# Shaping a helical minibinder against an Lrp/AsnC regulator

The target is an Lrp/AsnC family transcriptional regulator from Eubacteriales: MNNLSHKVLDILKADCRTPLEDISVMLGEDSVKIAAEIDKLQKDGVILKYMPVINWDKTDRQFVEAIIEVKVTPQKEEGFDTIAKNIYQYEEVRSVFLVSGMYDLLILAEAPTLKELALFVSEKLSVIDFVTATSTSFILKRYKQDGVIFEIPTRDRRLLVSP

The starting binder has 80 residues: VDEDDEEDEEAFLEFLRQFANQFGNLYRSARRLLEHQLAEGDDDEDEEEAEEEFEEMMAEVMERGFRRRLRAFRRRLRRR

Modelled complex:
């Protein structure tokens, strides 16, 4: 991967909708060359997906999120990679990390309701082979995610009652 | 005294303790979420109903989770 690739990636990480002509001006490279480089980065699996950061609190859509820490037994035949693969097959799972803390895996999960997410933990996650403990923390409020600060209304509902 | 029976009993007690600890954590975390959501409300009647629904939900979560894990535990005990 060359210096141009890194510069393009930096621009796209900051704003993935940056127009090709703007990238061309910023880097002093022909826009056809920039487009070819982006295509190569996608084909090579360096760029996996473009995703917006959505402030769901400003929408009518509701869902529940949790941070789940998982402890596993020592592995001789199945490594952490096999266990992680079994976990990320579930649609509720948005992220799986192997971590160096007191737990072994850290999972970000979501579901439309608390019941669905609690059932995921209690009857799906907890029964995966070699899982010995789970610790679940439901996310109450999001302040910053992926470098984006959420503007959370402190007084978003207008009460009819006077002060 | 059968040594295999004693080991099975000890394994079952450990299973129960692990389940209770894990469900207890899930329950407390879920309860904190409920309390956070209710802090935005004013109606005591709605709060009482929400708490009743929460307890019914968590009882179902516990029963289904216990059943699944008990089944898995019993399958492991059948292996030599």
């Amino acid at each position: 991967m060359n210096n141009l690739s890194h510069k393009v990636l930096d621009i796209l990480k900051a704003d993935c909708r940056t127009p090709l002509e703007d990238i061309s001006v910023m880097l002093g490279e022909d826009s056809v060359k920039i487009a070819a480089e982006i295509d190569k980065l996608q084909k090579d699996g360096v760029i996996l997906k473009y995703m917006p950061v959505i402030n769901w609190d400003k929408t009518d859509r509701q869902f529940v999120e949790a941070i789940i820490e998982v402890k596993v037994t020592p592995q001789k035949e199945e490594g952490f990679d096999t266990i992680a693969k079994n976990i990320y097959q579930y649609e509720e799972v948005r992220s799986v990390f192997l971590v160096s803390g007191m737990y072994d895996l850290l999972i970000l999960a979501e579901a439309p309701t608390l019941k669905e997410l609690a059932l995921f933990v209690s009857e799906k996650l907890s029964v995966i082979d070699f899982v010995t403990a789970t610790s679940t923390s439901f996310i109450l409020k999001r302040y910053k995610q992926d470098g984006v600060i959420f503007e959370i209304p402190t007084r978003d509902r207008r009460l009819l009652v006077s002060p | 005294v059968d040594e295999d029976d004693e080991e099975d009993e000890e394994a079952f007690l450990e299973f129960l303790r692990q389940f209770a600890n894990q469900f207890g954590n899930l329950y407390r975390s879920a309860r904190r979420l409920l309390e956070h959501q209710l802090a935005e409300g004013d109606d005591d009647e709605d709060e009482e109903e929400a708490e009743e629904e929460f307890e019914e939900m968590m009882a179902e979560v516990m029963e289904r989770g216990f059943r699944r894990r008990l089944r898995a535990f019993r399958r492991r005990l059948r292996r030599r």

The site on the target has two parts. One is helical, running from Leu114 to Val127. The other is built around a strand from Thr132 to Phe138, with Val64 and the loop residue Leu140 nearby. The binder's first helix lies mainly along the strand, and its second faces the helical part.

All structures and outcomes here come from computation, and none has been measured in the lab. Each design is compared with the parent, the best design up to that point.

## The strand edge and the Glu123 patch

What happens with alanine in place of the binder's Ser29 and tyrosine in place of its Arg64?

Prediction: binding is weaker. Ser29 hydrogen-bonds to the backbone of target Thr136 and Phe138, whereas alanine, lacking a hydroxyl, only touches Phe138. Tyrosine stays against target Leu119 but gives up arginine's salt bridge to Glu123. Either loss could matter.

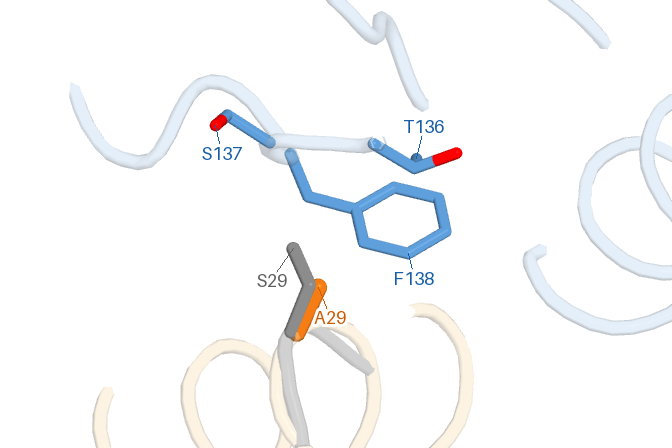
Alanine in place of binder Ser29 beside target Thr136 and Phe138, with the old side chain gray, the new one orange and the target blue. These views use one predicted model apiece and draw its polar contacts as dashes; a bond that most other predictions lack is treated as absent in the text.

What about phenylalanine in place of the binder's Gln22 and proline in place of its Arg64?

Prediction: the pair is expected to reduce affinity. The ring trades a hydrogen bond to the target's Thr132 backbone for contact with Val121, Ser122 and Ser126. Proline cannot form the salt bridge to target Glu123 and may also strain the helix.

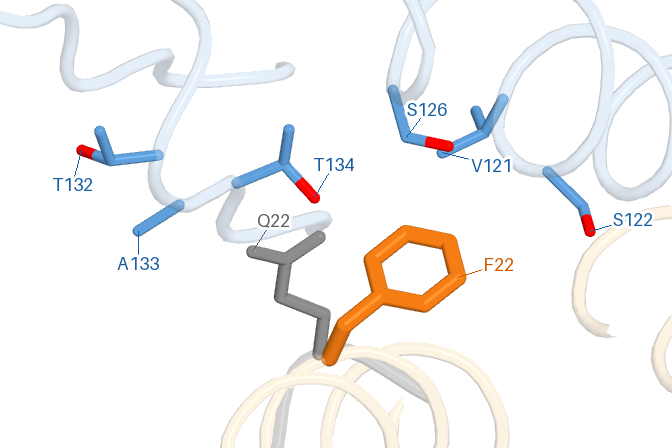
Phenylalanine in place of binder Gln22, with target Val121, Ser122, Ser126 and Thr132.

How does the binder fare with methionine in place of both Arg64 and Arg68?

Prediction: affinity falls. Both methionines still touch target Glu123, and Met64 also reaches Leu119, but the salt bridge is gone. That suggests the charge at position 64 matters as well as its length.

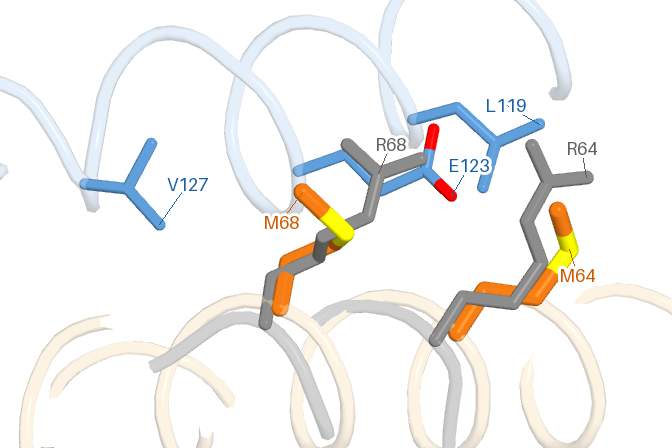
Methionines in place of binder Arg64 and Arg68, near target Leu119, Glu123 and Val127.

## The hydrophobic center and its rim

What if the binder has isoleucine in place of Leu26, alanine in place of Ser29 and glutamate in place of Arg69?

Prediction: binding weakens. Leu26 nestles among target Ala118, Val121, Thr136 and Phe138, while isoleucine, branching closer to the backbone, reaches only Val121. Ala29 again loses serine's hydrogen bonds. Glu69 keeps arginine's contacts with target Ser126 and Val127, so the first helix seems the likelier source of the loss.

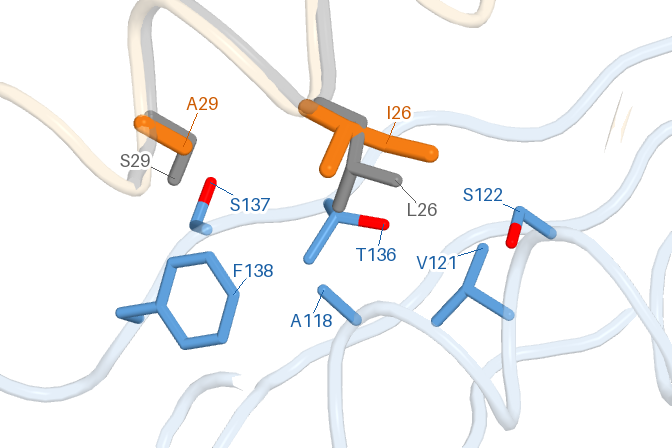
Isoleucine in place of binder Leu26 and alanine in place of Ser29, with target Ala118, Val121, Thr136 and Phe138.

What follows from leucine in place of the binder's Ala30 and aspartate in place of its Glu60?

Prediction: binding is much weaker. Ala30 touches target Leu114 and Phe138, but the larger leucine keeps only Phe138, and the binder's Phe54 also loses Leu114. Since aspartate preserves the salt bridge to target Lys115, crowding at position 30 is a plausible cause.

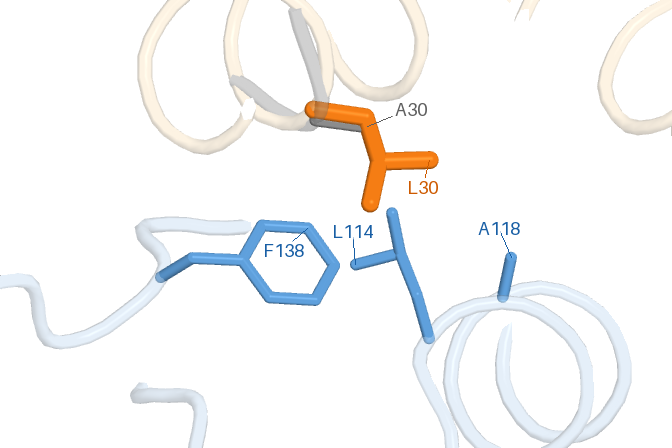
Leucine in place of binder Ala30, near target Leu114, Ala118 and Phe138.

What is the effect of tyrosine in place of the binder's Asn25 and phenylalanine in place of its Leu33?

Prediction: affinity is about the same. Phenylalanine takes over leucine's hydrophobic contacts with target Val64, Leu114, Phe138 and Leu140. Tyrosine finds no lasting partner, dropping asparagine's hydrogen bond to the target's Thr136 backbone, and binder Ser29 loses its bond to Phe138. The contacts do not explain why this costs so little. The parent stays.

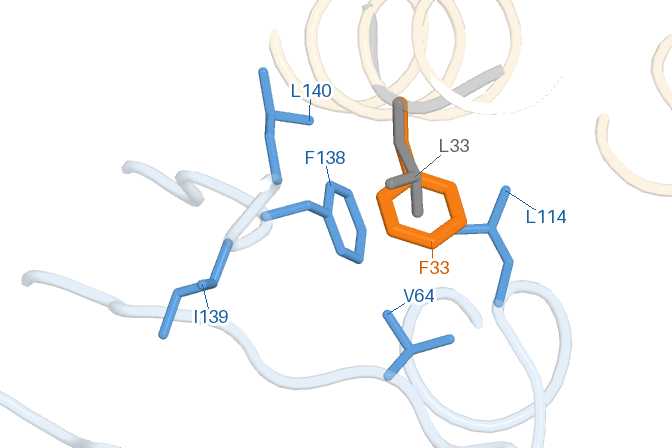
Phenylalanine in place of binder Leu33, among target Val64, Leu114, Phe138 and Leu140.

How about arginine in place of both Gln18 and Leu26 on the binder, with asparagine in place of His36?

Prediction: these mutations are expected to reduce affinity sharply. The variant cannot be placed reliably on the target, so its contacts are unknown. In the parent, Gln18 only grazes target Thr132, and His36 hydrogen-bonds to the backbone of target Leu140. Leu26 sits in largely nonpolar surroundings, where a charge is probably costly.

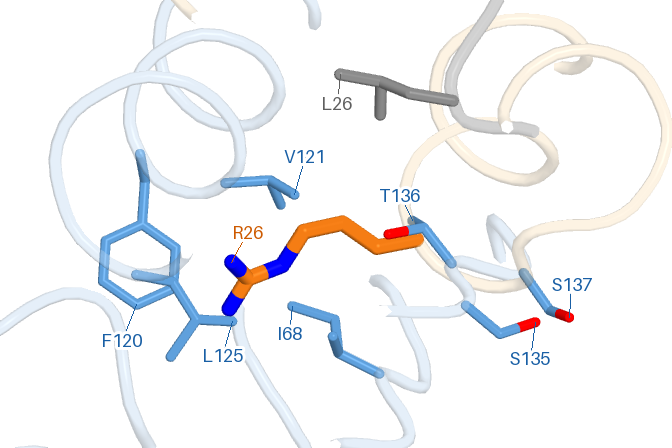
Arginine in place of binder Leu26, overlaid on the parent's pose near target Phe120, Val121, Leu125 and Thr136.

## Around Lys115 and along the strand

What does tryptophan in place of both Met57 and Val61 do to the binder?

Prediction: binding becomes far weaker. Trp57 exchanges methionine's contact with target Leu114 for Ala118, and Trp61 adds hydrogen bonds to target Ala118 and Ser122. However, binder Glu60 loses its salt bridge to Lys115, and binder Leu26 and Leu33 each lose a hydrophobic partner. The bulky rings may wedge the surfaces apart.

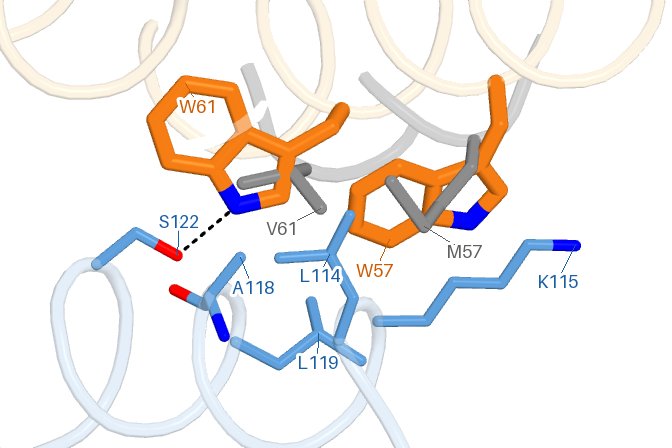
Tryptophans in place of binder Met57 and Val61, facing target Lys115, Ala118, Leu119 and Ser122.

What happens with glutamine in place of the binder's Asn25 and aspartate in place of its Met57?

Prediction: binding is stronger. The longer glutamine keeps the hydrogen bond to the target's Thr136 backbone and now also rests against that residue. Aspartate gives up methionine's contact with target Leu114 but forms a salt bridge to Lys115, joining binder Glu60. Either mutation could supply the gain, and both carry forward in the new parent.

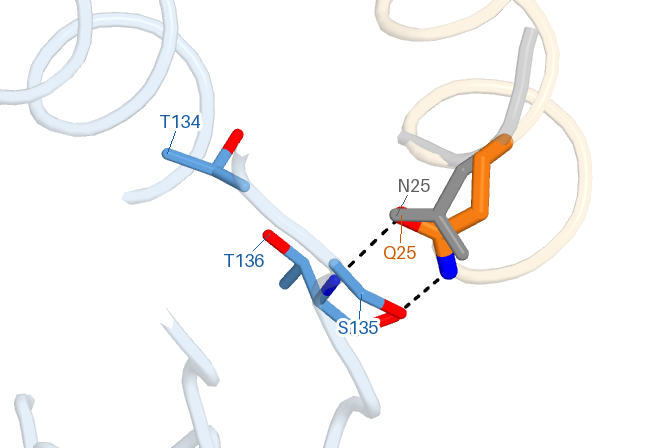
Glutamine in place of binder Asn25, alongside target Thr134, Ser135 and Thr136.

What about arginine in place of the binder's Gln22 and proline in place of its Arg68?

Prediction: affinity drops steeply. Gln22 bonds to the target's Thr132 backbone and Arg68 leans on Glu123, but neither replacement holds a steady contact. The binder shifts, and its Arg69 leaves target Ser126 and Val127. Proline may distort the second helix.

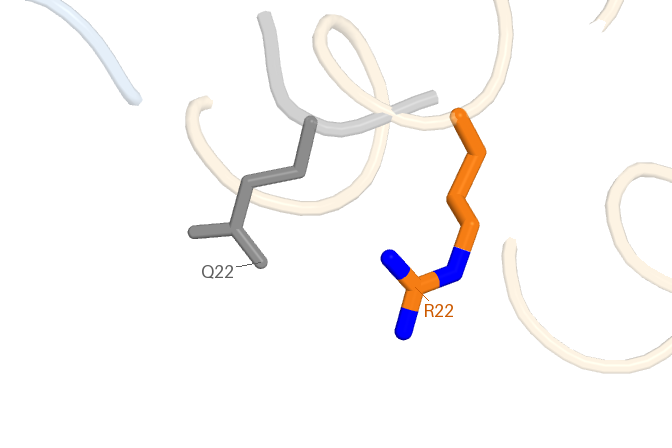
Arginine in place of binder Gln22, with the parent overlaid on this design's pose.

How does the binder respond to aspartate in place of Gln22 and lysine in place of His36?

Prediction: binding is essentially unchanged. Aspartate hydrogen-bonds to the target backbone at Thr134 instead of Thr132, and lysine keeps histidine's bond to the Leu140 backbone. Both positions seem to accept some other polar side chains. Neither mutation is kept.

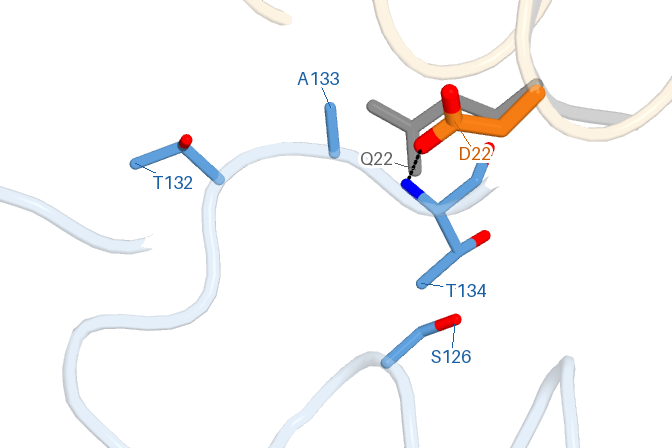
Aspartate in place of binder Gln22, near target Thr132, Ala133 and Thr134.

## Around Phe138

What if the binder has phenylalanine in place of Leu26, lysine in place of Arg32 and methionine in place of Arg64?

Prediction: a large loss of affinity is expected. Phenylalanine touches the same target residues as leucine, though neighboring binder Ser29 no longer rests against Phe138. Lysine only brushes target Leu140, which arginine lies against, and methionine again forfeits the Glu123 salt bridge. These losses may add up.

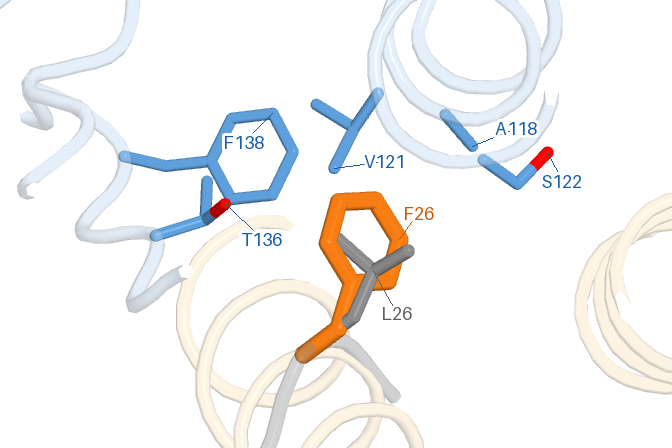
Phenylalanine in place of binder Leu26, among target Ala118, Val121, Thr136 and Phe138.

What comes of isoleucine in place of the binder's Ser29 and leucine in place of its His36?

Prediction: binding is much weaker. Both hydrophobic side chains still touch the target, but the hydrogen bonds to its backbone at Thr136, Phe138 and Leu140 disappear. Binder Gln25 also lets go of the strand. Exposed backbone seems to need polar partners here.

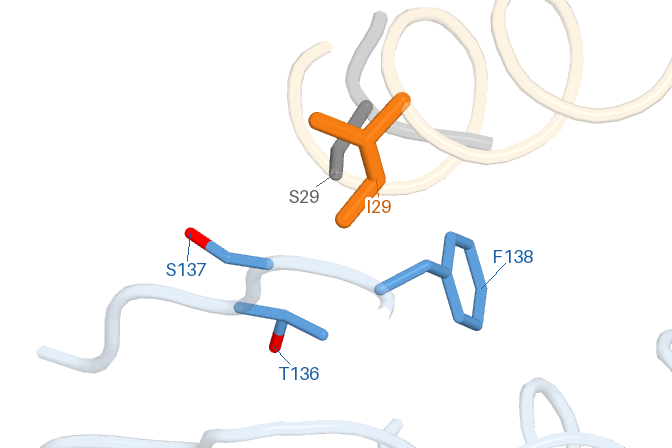
Isoleucine in place of binder Ser29, beside target Thr136, Ser137 and Phe138.

What about tyrosine in place of the binder's Ser29, glutamine in place of Asp57 and lysine in place of Glu60?

Prediction: affinity is greatly reduced. No dependable binding pose emerges, so any explanation rests on the parent. Tyrosine is probably too large for serine's spot against the strand. The other mutations remove both acidic partners of target Lys115 and put a like charge beside it.

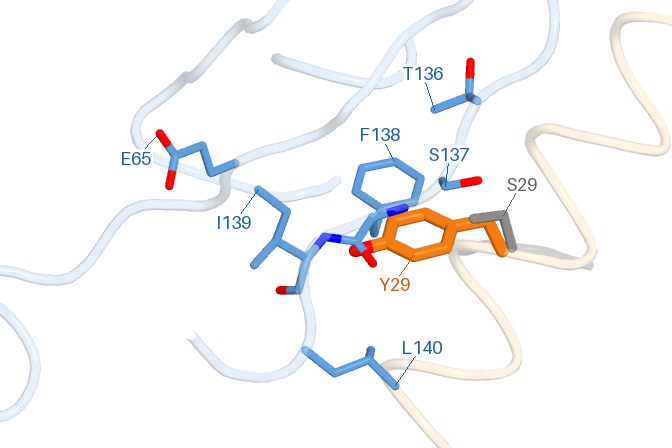
Tyrosine in place of binder Ser29, overlaid on the parent's pose near target Thr136, Phe138 and Leu140.

## The Ser122 to Val127 stretch

What happens with histidine in place of the binder's Val61 and asparagine in place of its Arg68?

Prediction: binding weakens greatly. Histidine hydrogen-bonds to target Ala118 and Ser122 but loses valine's contact with Leu119, while binder Leu26 comes away from Ala118 and Val121. Asparagine only skims target Glu123. As with tryptophan, a ring at position 61 may disturb the neighboring fit.

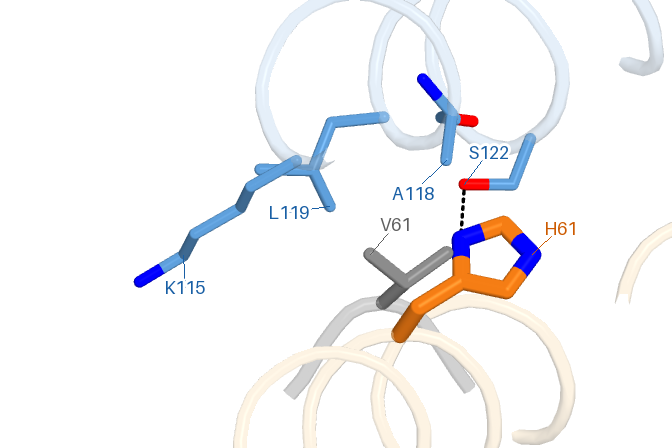
Histidine in place of binder Val61, facing target Ala118, Leu119 and Ser122.

And what if the binder has arginine in place of Gln37, alanine in place of Arg68 and glutamine in place of Arg69?

Prediction: the combination is expected to enhance affinity. Arg37 hydrogen-bonds to the target's Phe63 backbone, where glutamine has no steady partner. Ala68 still touches target Glu123. Gln69 keeps the contacts with target Ser126 and Val127 and adds a bond to the Ser122 backbone. The new bonds may explain the gain, though no mutation is tested alone. All three are kept.

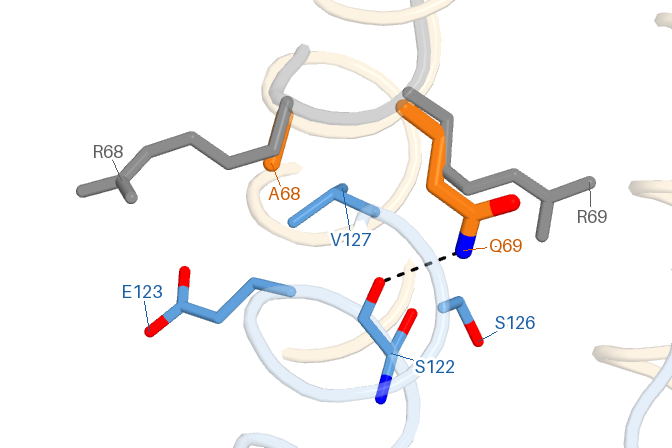
Alanine in place of binder Arg68 and glutamine in place of Arg69, near target Ser122, Glu123, Ser126 and Val127.

## What this target wants

That last design is the best overall, with a confidently modelled interface and stronger predicted binding than the start. It carries Gln25, Arg37, Asp57, Ala68 and Gln69: VDEDDEEDEEAFLEFLRQFANQFGQLYRSARRLLEHRLAEGDDDEDEEEAEEEFEEDMAEVMERGFRAQLRAFRRRLRRR

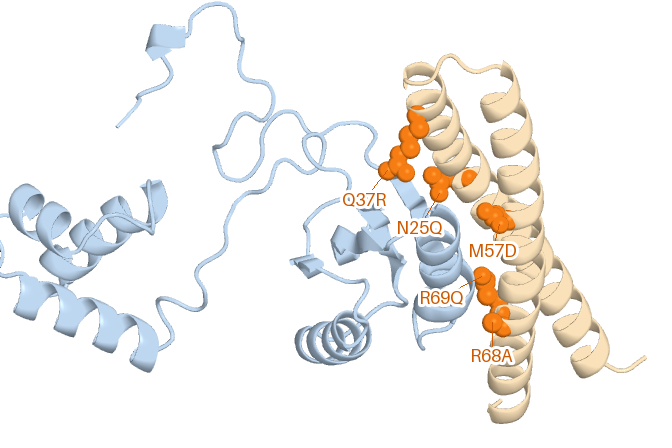
The final complex, with the target pale blue, the binder pale orange and side chains that differ from the start as orange spheres.

Along the target's strand and adjoining loops, the predictions favor binder side chains that hydrogen-bond to backbone: a small serine at 29, glutamine at 25, histidine or lysine at 36, and arginine at 37. Position 22 suits glutamine or aspartate.

In the hydrophobic center, around target Leu114, Ala118 and Phe138, they favor a close fit from binder Leu26, Ala30 and Val61, with leucine or phenylalanine at 33. On the helical side, they favor acidic residues at binder positions 57 and 60 for target Lys115, arginine at 64 for Glu123, and glutamine at 69. Position 68 can be as small as alanine.

Because mutations come in groups, the warnings are inferences. The predictions argue against replacing binder Leu26, Ser29 or Arg64, adding bulk at 30 or 61, and putting proline in the second helix.